The target is an acyl carrier protein from Burkholderia.

Target sequence: MNQDIKRIVAQILRLSGPDQVADSASLFRELNMSPIDYVALCDALHTKVDHRVNLDNLWPFDHMLLDPQWHTGTEWTDAGWKQVCDLMNWPARDKCGAQNLDEHFSVNYIGRRIAQFG

Starting nanobody, numbered sequentially along its chain: EVQLQASGGGLVQPGGSLRLSCAASGITLKPYIMSWYRQAPGKQREVVATILGVSLKGYQDSVEGRFTISRDMAKNTVYLQMNSLKPEDTAVYFCNALDTKNPSLDYWGQGTQVTVSS

Computed backbone of the complex, before any changes:
Amino acid sequence: MNQDIKRIVAQILRLSGPDQVADSASLFRELNMSPIDYVALCDALHTKVDHRVNLDNLWPFDHMLLDPQWHTGTEWTDAGWKQVCDLMNWPARDKCGAQNLDEHFSVNYIGRRIAQFG
Amino acid sequence: EVQLQASGGGLVQPGGSLRLSCAASGITLKPYIMSWYRQAPGKQREVVATILGVSLKGYQDSVEGRFTISRDMAKNTVYLQMNSLKPEDTAVYFCNALDTKNPSLDYWGQGTQVTVSS
């Protein structure tokens, strides 16, 4: 259920209400969520929705970019890309850069990601 | 013992470019939000750009498309590439490190002057 997540997002981004947050809207690109907003989102989700959420596991791809087992510095390894597809719940597909992942950080993604902890 | 050393300011003509650097010691950059702020005479200090990790970035509207924040984890350094500089960008620029696990605790570097003038 995405309504609680939308309420939190709207409050953090100082929007007039949760109806301003479409389920599929990219929070980073369409709603201009900053790194400070992202940390606040993780804290609010941890406190109000699921205590297992943290900034490292909600959007884990930034950490994966720094680990040579997942990313060479220029491209995903095969293992890294498989992990990206698993976390995104995507069928196998051609690799893309991390910048192309940003558009998929949405309320729908957050709901699905939290379900993956259980 | 945390120290942030900002450098790279100077005098430049409108349309010019500068690259600011903020070298950190006493912390590792990974768990910190790194930001560039600026303060023009008679104005409040304002955030210009933020970065978490290597890819989560945010910008003030007036600089988006012209400024790029980045970090080099091996050098423990954050950069602000400023292109298409305008007289309105004239300010003292400061770097800031905000601990994501203790957000009431942050550190400031000394400022570096950027002047955009004919």

Every structure and binding outcome here is a computed prediction, and none comes from an assay.

Is the G58P mutant, changed in CDR2, predicted to be a better binder than the starting nanobody?

Result: No, it is predicted to be far worse. The binder's Gly58 only grazes the target's Pro35, and with proline there the complex has no reliable modelled arrangement. Proline restricts the backbone and removes its amide hydrogen, so it may prevent a shape that CDR2 needs. The starting design remains the incumbent, the best so far.

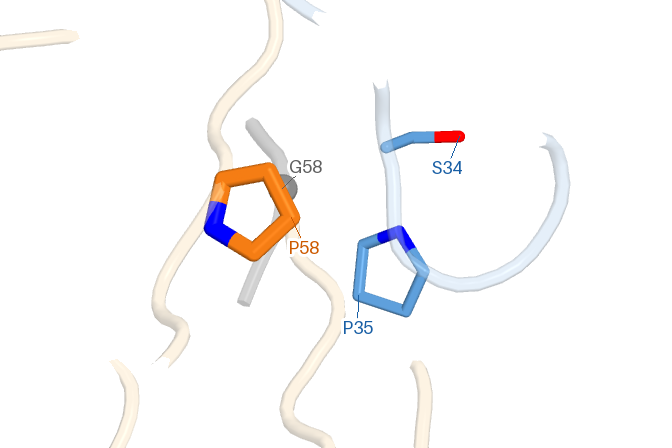
G58P beside target Ser34 and Pro35, with the old side chain gray, the new one orange and the target's residues blue. Only one of the repeated predictions is pictured each time, with dashes for its possible hydrogen bonds; a bond that most other predictions lack is treated as absent in the text.

Would the nanobody bind better or worse after G58S?

Result: Better, by prediction. Where glycine hardly reached the target's Pro35, the binder's Ser58 rests against the neighbouring target loop residue, Ser34. A small polar side chain plausibly adds contact here without the backbone constraint of proline. This mutant becomes the incumbent.

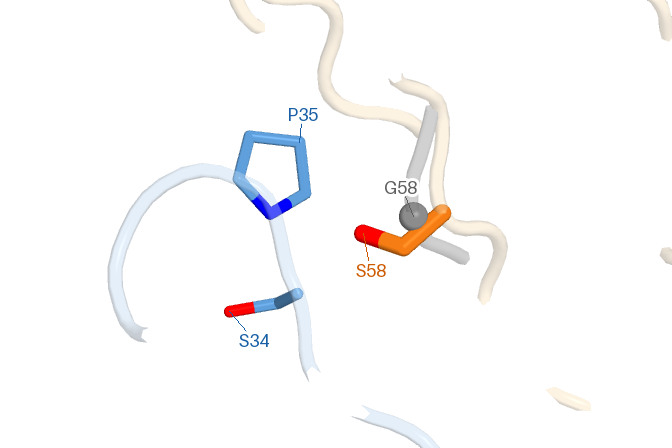
G58S beside target Ser34 and Pro35.

If V54I and K57L were made together in CDR2, would the nanobody lose grip on the target?

Result: Yes, its grip is predicted to loosen. The binder's Ile54 keeps valine's backbone hydrogen bond to target Asp62 and its contact with Leu66, and also reaches Leu65. At binder position 57, leucine skims target Pro35 just as lysine did. These contacts do not explain the decline, and neither change can be blamed alone. Both are dropped.

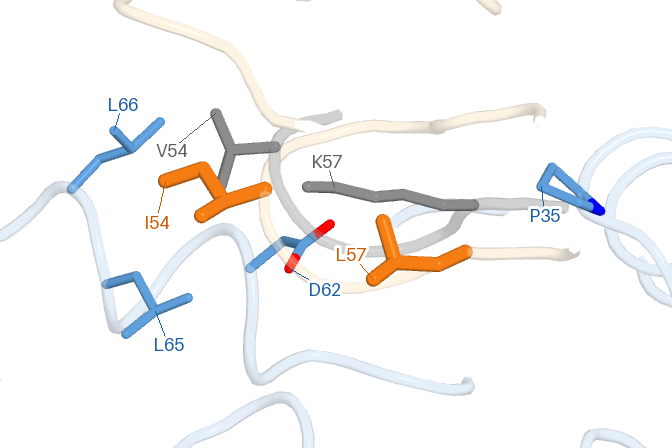
V54I and K57L with target Pro35, Asp62, Leu65 and Leu66.

Is the L56I mutant, also in CDR2, predicted to bind better than the incumbent?

Result: Yes, it is predicted to be better. The binder's Leu56 lies against an aromatic patch formed by target Phe28, Tyr38 and Trp59. Isoleucine keeps those partners and adds Pro35, while the binder's framework residue Met73 now meets target Leu66. Isoleucine is the same size as leucine but branches nearer the backbone, so the gain probably comes from shape. L56I is carried forward.

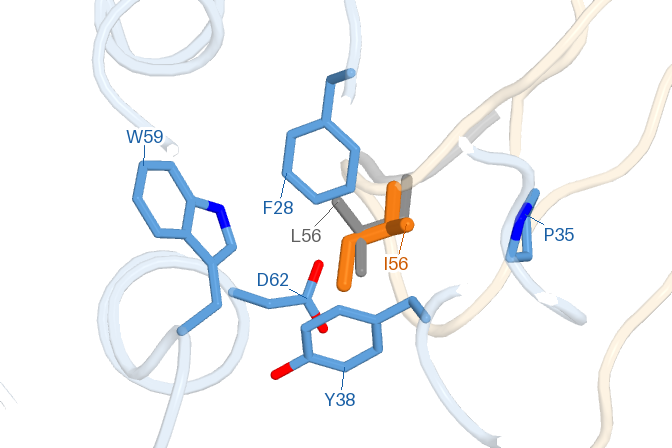
L56I among target Phe28, Pro35, Tyr38, Trp59 and Asp62.

Would binding be better or worse after I51W in CDR2?

Result: Worse, according to the prediction. Binder residue 51 only brushes target Pro35, whether it is isoleucine or tryptophan. Nearby, the binder's Ser55 gains contact and a hydrogen bond with target Trp59, but its Val54 loses target Leu66. The bulky ring may shift the loop while adding little contact of its own. Ile51 stays.

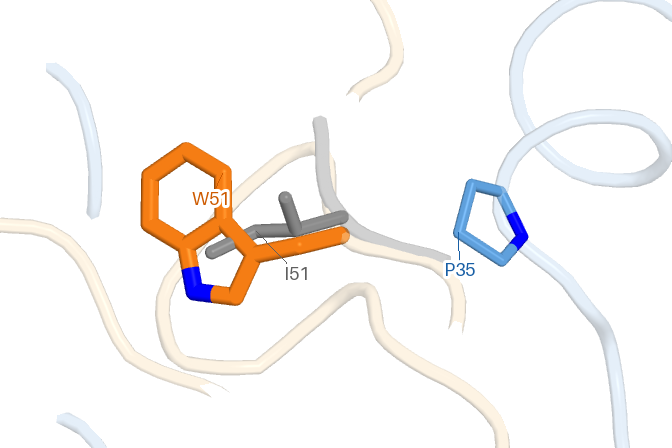
I51W beside target Pro35.

If I33T in CDR1 and L52K in CDR2 were made together, would the nanobody's grip weaken?

Result: Yes, its predicted grip loosens greatly. In the incumbent, Ile33 lies against target Pro35 and Ile36, and Leu52 against target Pro35 and Tyr38. The mutant cannot be placed on the target with confidence. Setting polar and charged groups against this largely nonpolar stretch of helix is probably costly, though the share of each change is unknown. Neither is kept.

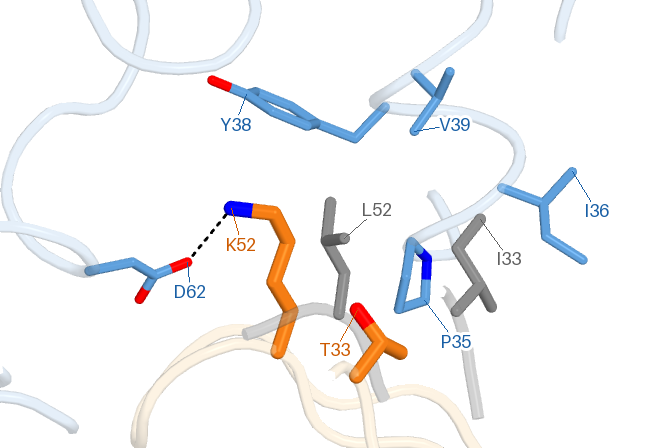
I33T and L52K with target Pro35, Ile36, Tyr38 and Val39.

Is the T50I mutant, at the start of CDR2, predicted to be the better binder?

Result: No, it is predicted to be comparable. Isoleucine meets target Pro35 as threonine did, while the binder's Ile33 loses its contact with that proline. A more hydrophobic side chain seems to bring no net benefit here, and the incumbent keeps Thr50.

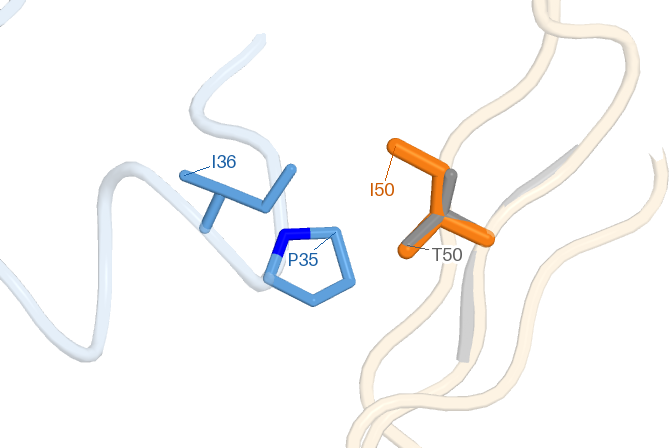
T50I beside target Pro35 and Ile36.

Would the nanobody bind better or worse after I33V in CDR1 together with G53K in CDR2?

Result: Better, as computed. The binder's Gly53 scarcely met target Asp62. Lys53 forms a salt bridge with target Asp56, a hydrogen bond to His63 and a backbone hydrogen bond to Asp62, and lies along Asp62 and Leu66. The binder's Ile56 also gains contact and a backbone hydrogen bond with Asp62.

Meanwhile the binder's shorter Val33 only skims target Pro35, Ile36 and Val39, and its Leu52 loses Pro35. A long, positive side chain suits this acidic surface, making lysine the likelier source of the gain, but this mutant alone cannot separate the changes. Both enter the incumbent.

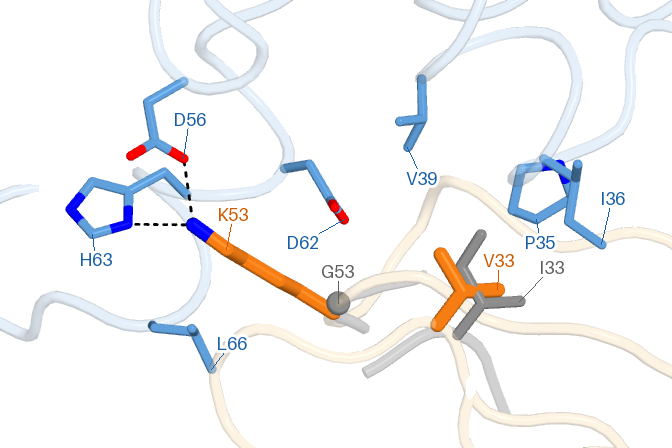
I33V and G53K with target Pro35, Ile36, Asp56, Asp62, His63 and Leu66.

If K53G and V54L were made together, would the nanobody lose grip?

Result: Yes, a looser grip is predicted. Returning binder position 53 to glycine removes the links to target Asp56 and His63, and both it and the binder's Ile56 lose their backbone bonds to Asp62. The binder's Leu54 keeps valine's interactions and adds contact with Asp62, and its Thr100 reaches target Leu55. These gains apparently cannot replace the lysine's network, so the incumbent stands.

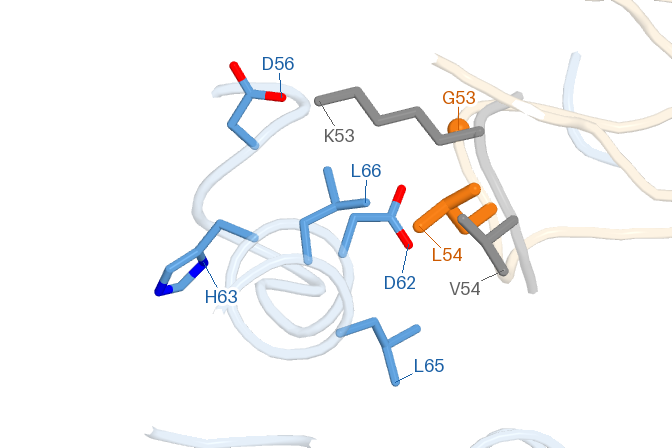
K53G and V54L with target Asp56, Asp62, His63, Leu65 and Leu66.

Is the mutant carrying I51F and I56V predicted to be the better binder?

Result: No, it is predicted to be much worse. The binder's Phe51 remains at the fringe of target Pro35. Its smaller Val56 keeps target Phe28, Pro35 and Tyr38 but loses Trp59 and Asp62. The binder's Lys53 also loses its salt bridge and its bonds to Asp62 and His63, bonding instead to the backbone of target Leu55. Either change, or both, may unsettle the loop, and neither is kept.

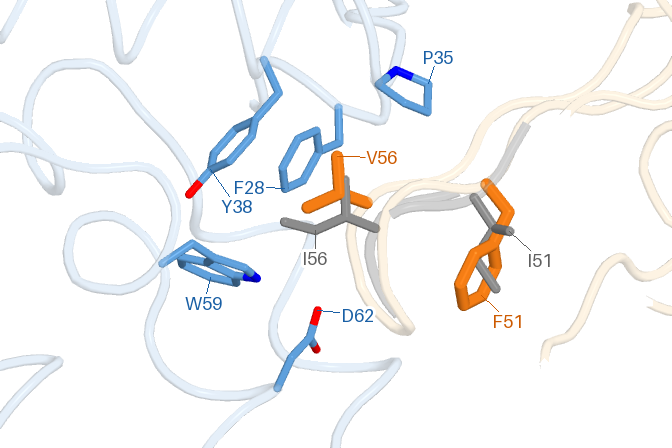
I51F and I56V with target Phe28, Pro35, Tyr38, Trp59 and Asp62.

Would binding be better or worse after K53N and S58P?

Result: Far worse, by prediction. No trustworthy bound arrangement emerges, so the new contacts are unknown. Asparagine lacks the charge and reach that the binder's Lys53 offers target Asp56, and proline replaces the serine that rests on target Ser34. The failure of G58P makes proline a suspect again, although both changes may contribute. The incumbent is unchanged.

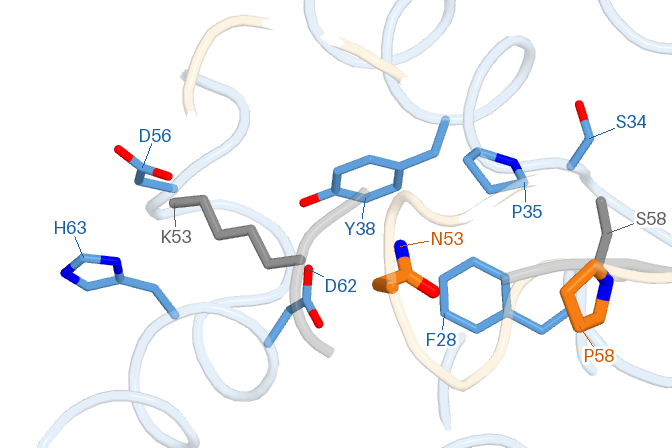
K53N and S58P laid onto the incumbent's pose, with target Ser34, Pro35, Asp56, Asp62 and His63.

If the I56M mutant were made, would it lose grip on the target?

Result: No, its predicted grip stays about the same. The binder's Met56 covers target Phe28, Pro35, Tyr38, Trp59 and Asp62 as isoleucine does, and keeps the backbone bond to Asp62. The binder's Lys53 trades its hydrogen bond with target His63 for simple contact, and its Thr50 reaches Ile36. Flexible, nonpolar methionine seems to fit the patch equally well, but Ile56 stays.

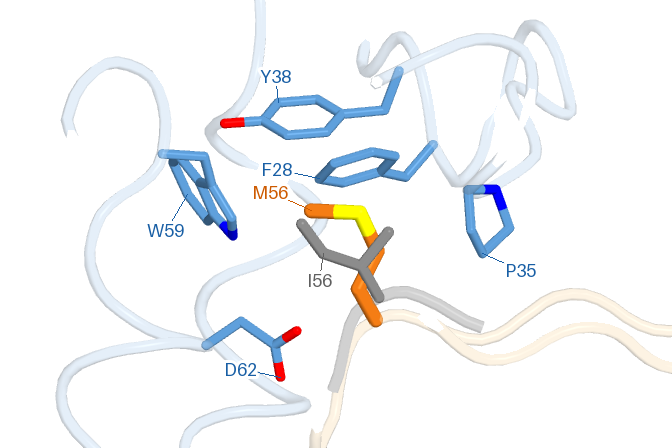
I56M among target Phe28, Pro35, Tyr38, Trp59 and Asp62.

Is the S55Y mutant, in CDR2, predicted to bind better?

Result: No, it is predicted to be worse. The binder's Ser55 hydrogen bonds to target Asp62 through both backbone and side chain. Tyrosine keeps the backbone bond, spreads over target Asp62, Leu65, Ala98, Gln99 and Asp102, and bonds to Trp59 and the Ala98 backbone. However, serine's side-chain bond is gone, the binder's Lys53 loses its links to target Asp56 and His63, and its Ile56 loses Pro35. The wider footprint seems worth less than what it displaces, and Ser55 stays.

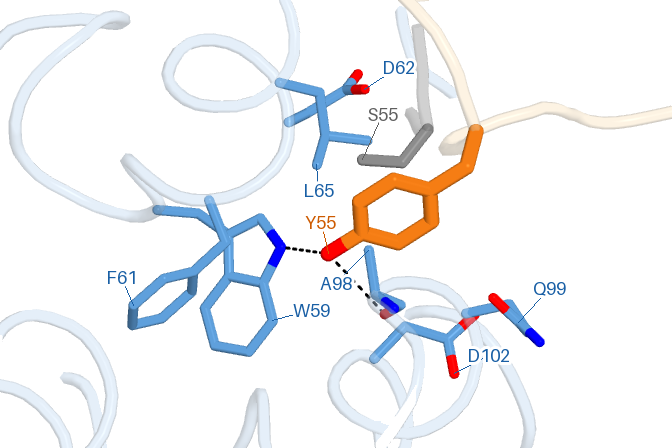
S55Y with target Trp59, Asp62, Leu65, Ala98, Gln99 and Asp102.

Would the nanobody bind better or worse after T50S?

Result: Neither, binding is expected to be similar. Serine still touches target Pro35 without threonine's methyl group, and the binder's Val33 now settles against that proline too. Together with T50I, this suggests that position 50 tolerates modest differences in size and polarity. Thr50 is retained.

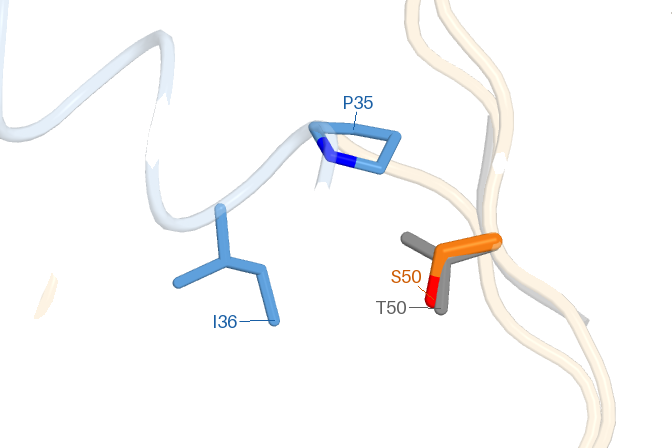
T50S beside target Pro35 and Ile36.

If L52Q and I56L were made together, would the nanobody's grip weaken?

Result: Yes, its modelled grip loosens greatly. The binder's Gln52 meets target Tyr38 and Leu55 as leucine did, but brings a polar amide to those largely nonpolar partners. Its Leu56 loses target Pro35 and Trp59, and its Lys53 no longer hydrogen bonds to His63, though other contacts form nearby. Leucine was already the less favored isomer at 56, and the amide may add a cost for shedding water. Both changes are dropped.

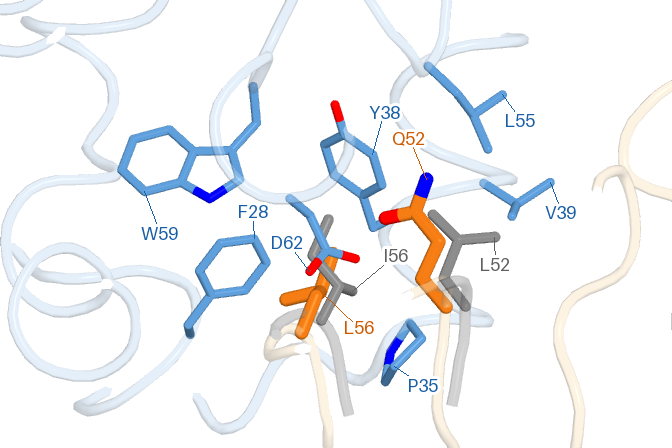
L52Q and I56L with target Phe28, Pro35, Tyr38, Leu55 and Trp59.

Is the S55H mutant predicted to be the better binder?

Result: No, it is predicted to be worse. Histidine keeps the backbone bond to target Asp62, reaches Leu65, Ala98 and Gln99, and hydrogen bonds to Asp102. It gives up serine's side-chain bond to Asp62, while the binder's Lys53 loses its bond to His63 and its Ile56 loses Pro35 and Tyr38. As with tyrosine, a ring here appears to gain contacts at its neighbours' expense. The incumbent keeps serine.

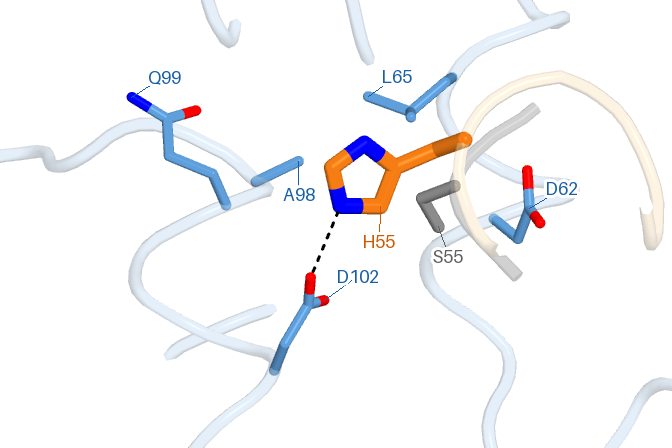
S55H with target Asp62, Leu65, Ala98, Gln99 and Asp102.

Would binding be better or worse after K53G and S55T?

Result: Much worse, as computed. The binder's Thr55 preserves serine's hydrogen bonds to target Asp62 and presses against it. Gly53, however, loses the lysine's network with target Asp56, Asp62, His63 and Leu66, and the binder's Ile56 again parts from Asp62. This supports the inference that Lys53 helps seat the loop, although a cost from threonine cannot be excluded. Neither change is kept.

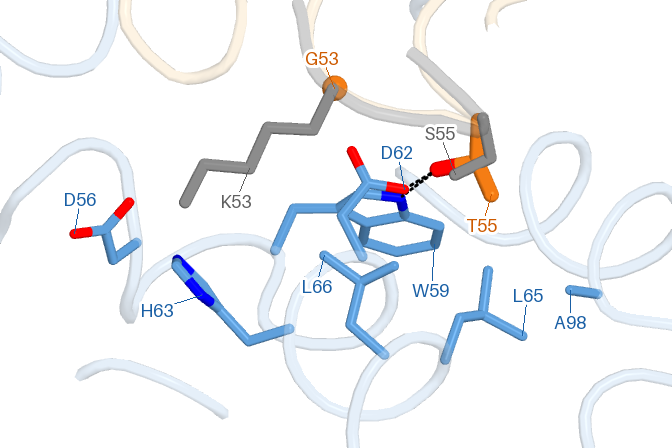
K53G and S55T with target Asp56, Asp62, His63 and Leu66.

If the S58W mutant were made, would it lose grip on the target?

Result: No, its grip is expected to stay much the same. Tryptophan keeps serine's contact with target Ser34 and extends to Asn32. There seems to be room for bulk here, which suggests that proline's difficulty lies in the backbone. Ser58 remains in the incumbent.

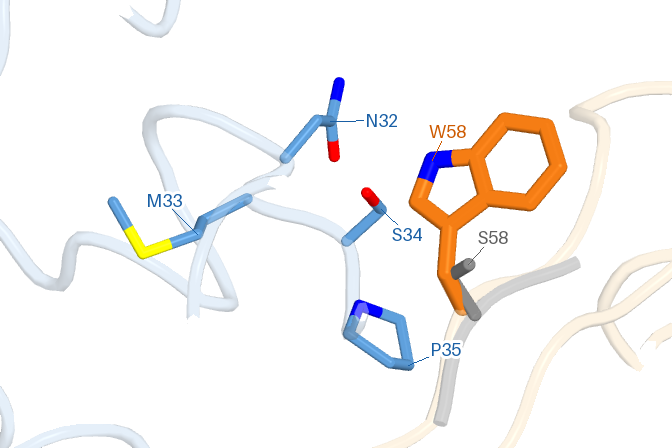
S58W beside target Asn32, Met33, Ser34 and Pro35.

Is the L98T mutant, in CDR3, predicted to be the better binder?

Result: No, it is predicted to be comparable. Leucine and threonine at binder position 98 both lie against target Ile36, so this contact apparently does not demand a large hydrophobic side chain. Leu98 stays.

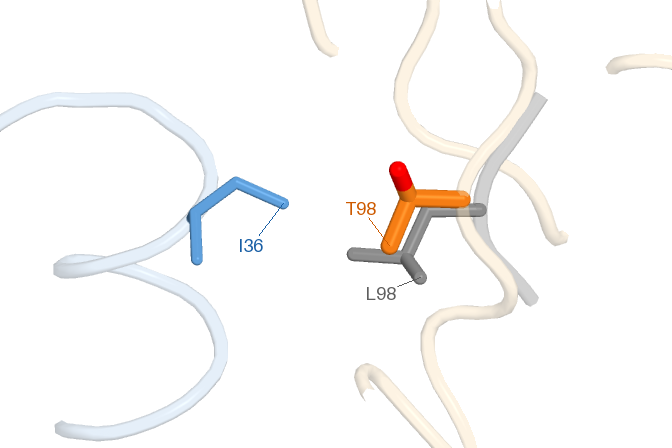
L98T beside target Ile36.

The best design overall carries I33V, G53K, L56I and G58S. It is predicted to bind far better than the starting nanobody, and its interface is modelled with confidence.

Final sequence: EVQLQASGGGLVQPGGSLRLSCAASGITLKPYVMSWYRQAPGKQREVVATILKVSIKSYQDSVEGRFTISRDMAKNTVYLQMNSLKPEDTAVYFCNALDTKNPSLDYWGQGTQVTVSS

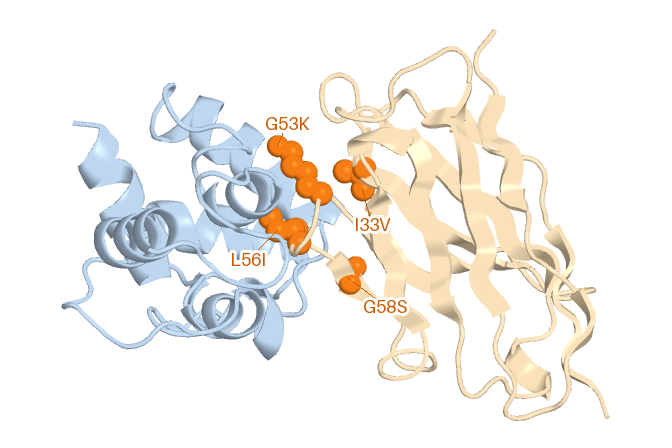
The whole final complex, with the target pale blue, the binder pale orange and the side chains that differ from the start as orange spheres.

What, then, does this target want from a binder? The predictions favor an interface carried by CDR2, with the backbone of binder residues 53 to 56 hydrogen bonded to target Asp62. They favor lysine at 53, reaching target Asp56 and His63, although it was only ever changed alongside another residue. At 55 they favor a small serine that also bonds to Asp62, and at 56 isoleucine or methionine, spanning target Phe28, Pro35, Tyr38 and Trp59. Nonpolar residues support this core: binder Leu52 against target Tyr38 and Leu55, and binder Val54 against target Leu65 and Leu66. At binder position 58, serine is favored over glycine and tryptophan does about as well, while positions 50 and 98 tolerate the alternatives tried.

The predictions disfavor proline at binder position 58 and aromatic rings at 51 or 55. On the weaker evidence of paired changes, they also disfavor polar residues at 52, larger side chains at 54 and valine at 56. Above all, they argue against adding contact at the expense of the polar network around target Asp62 or the fit against the neighbouring aromatic patch.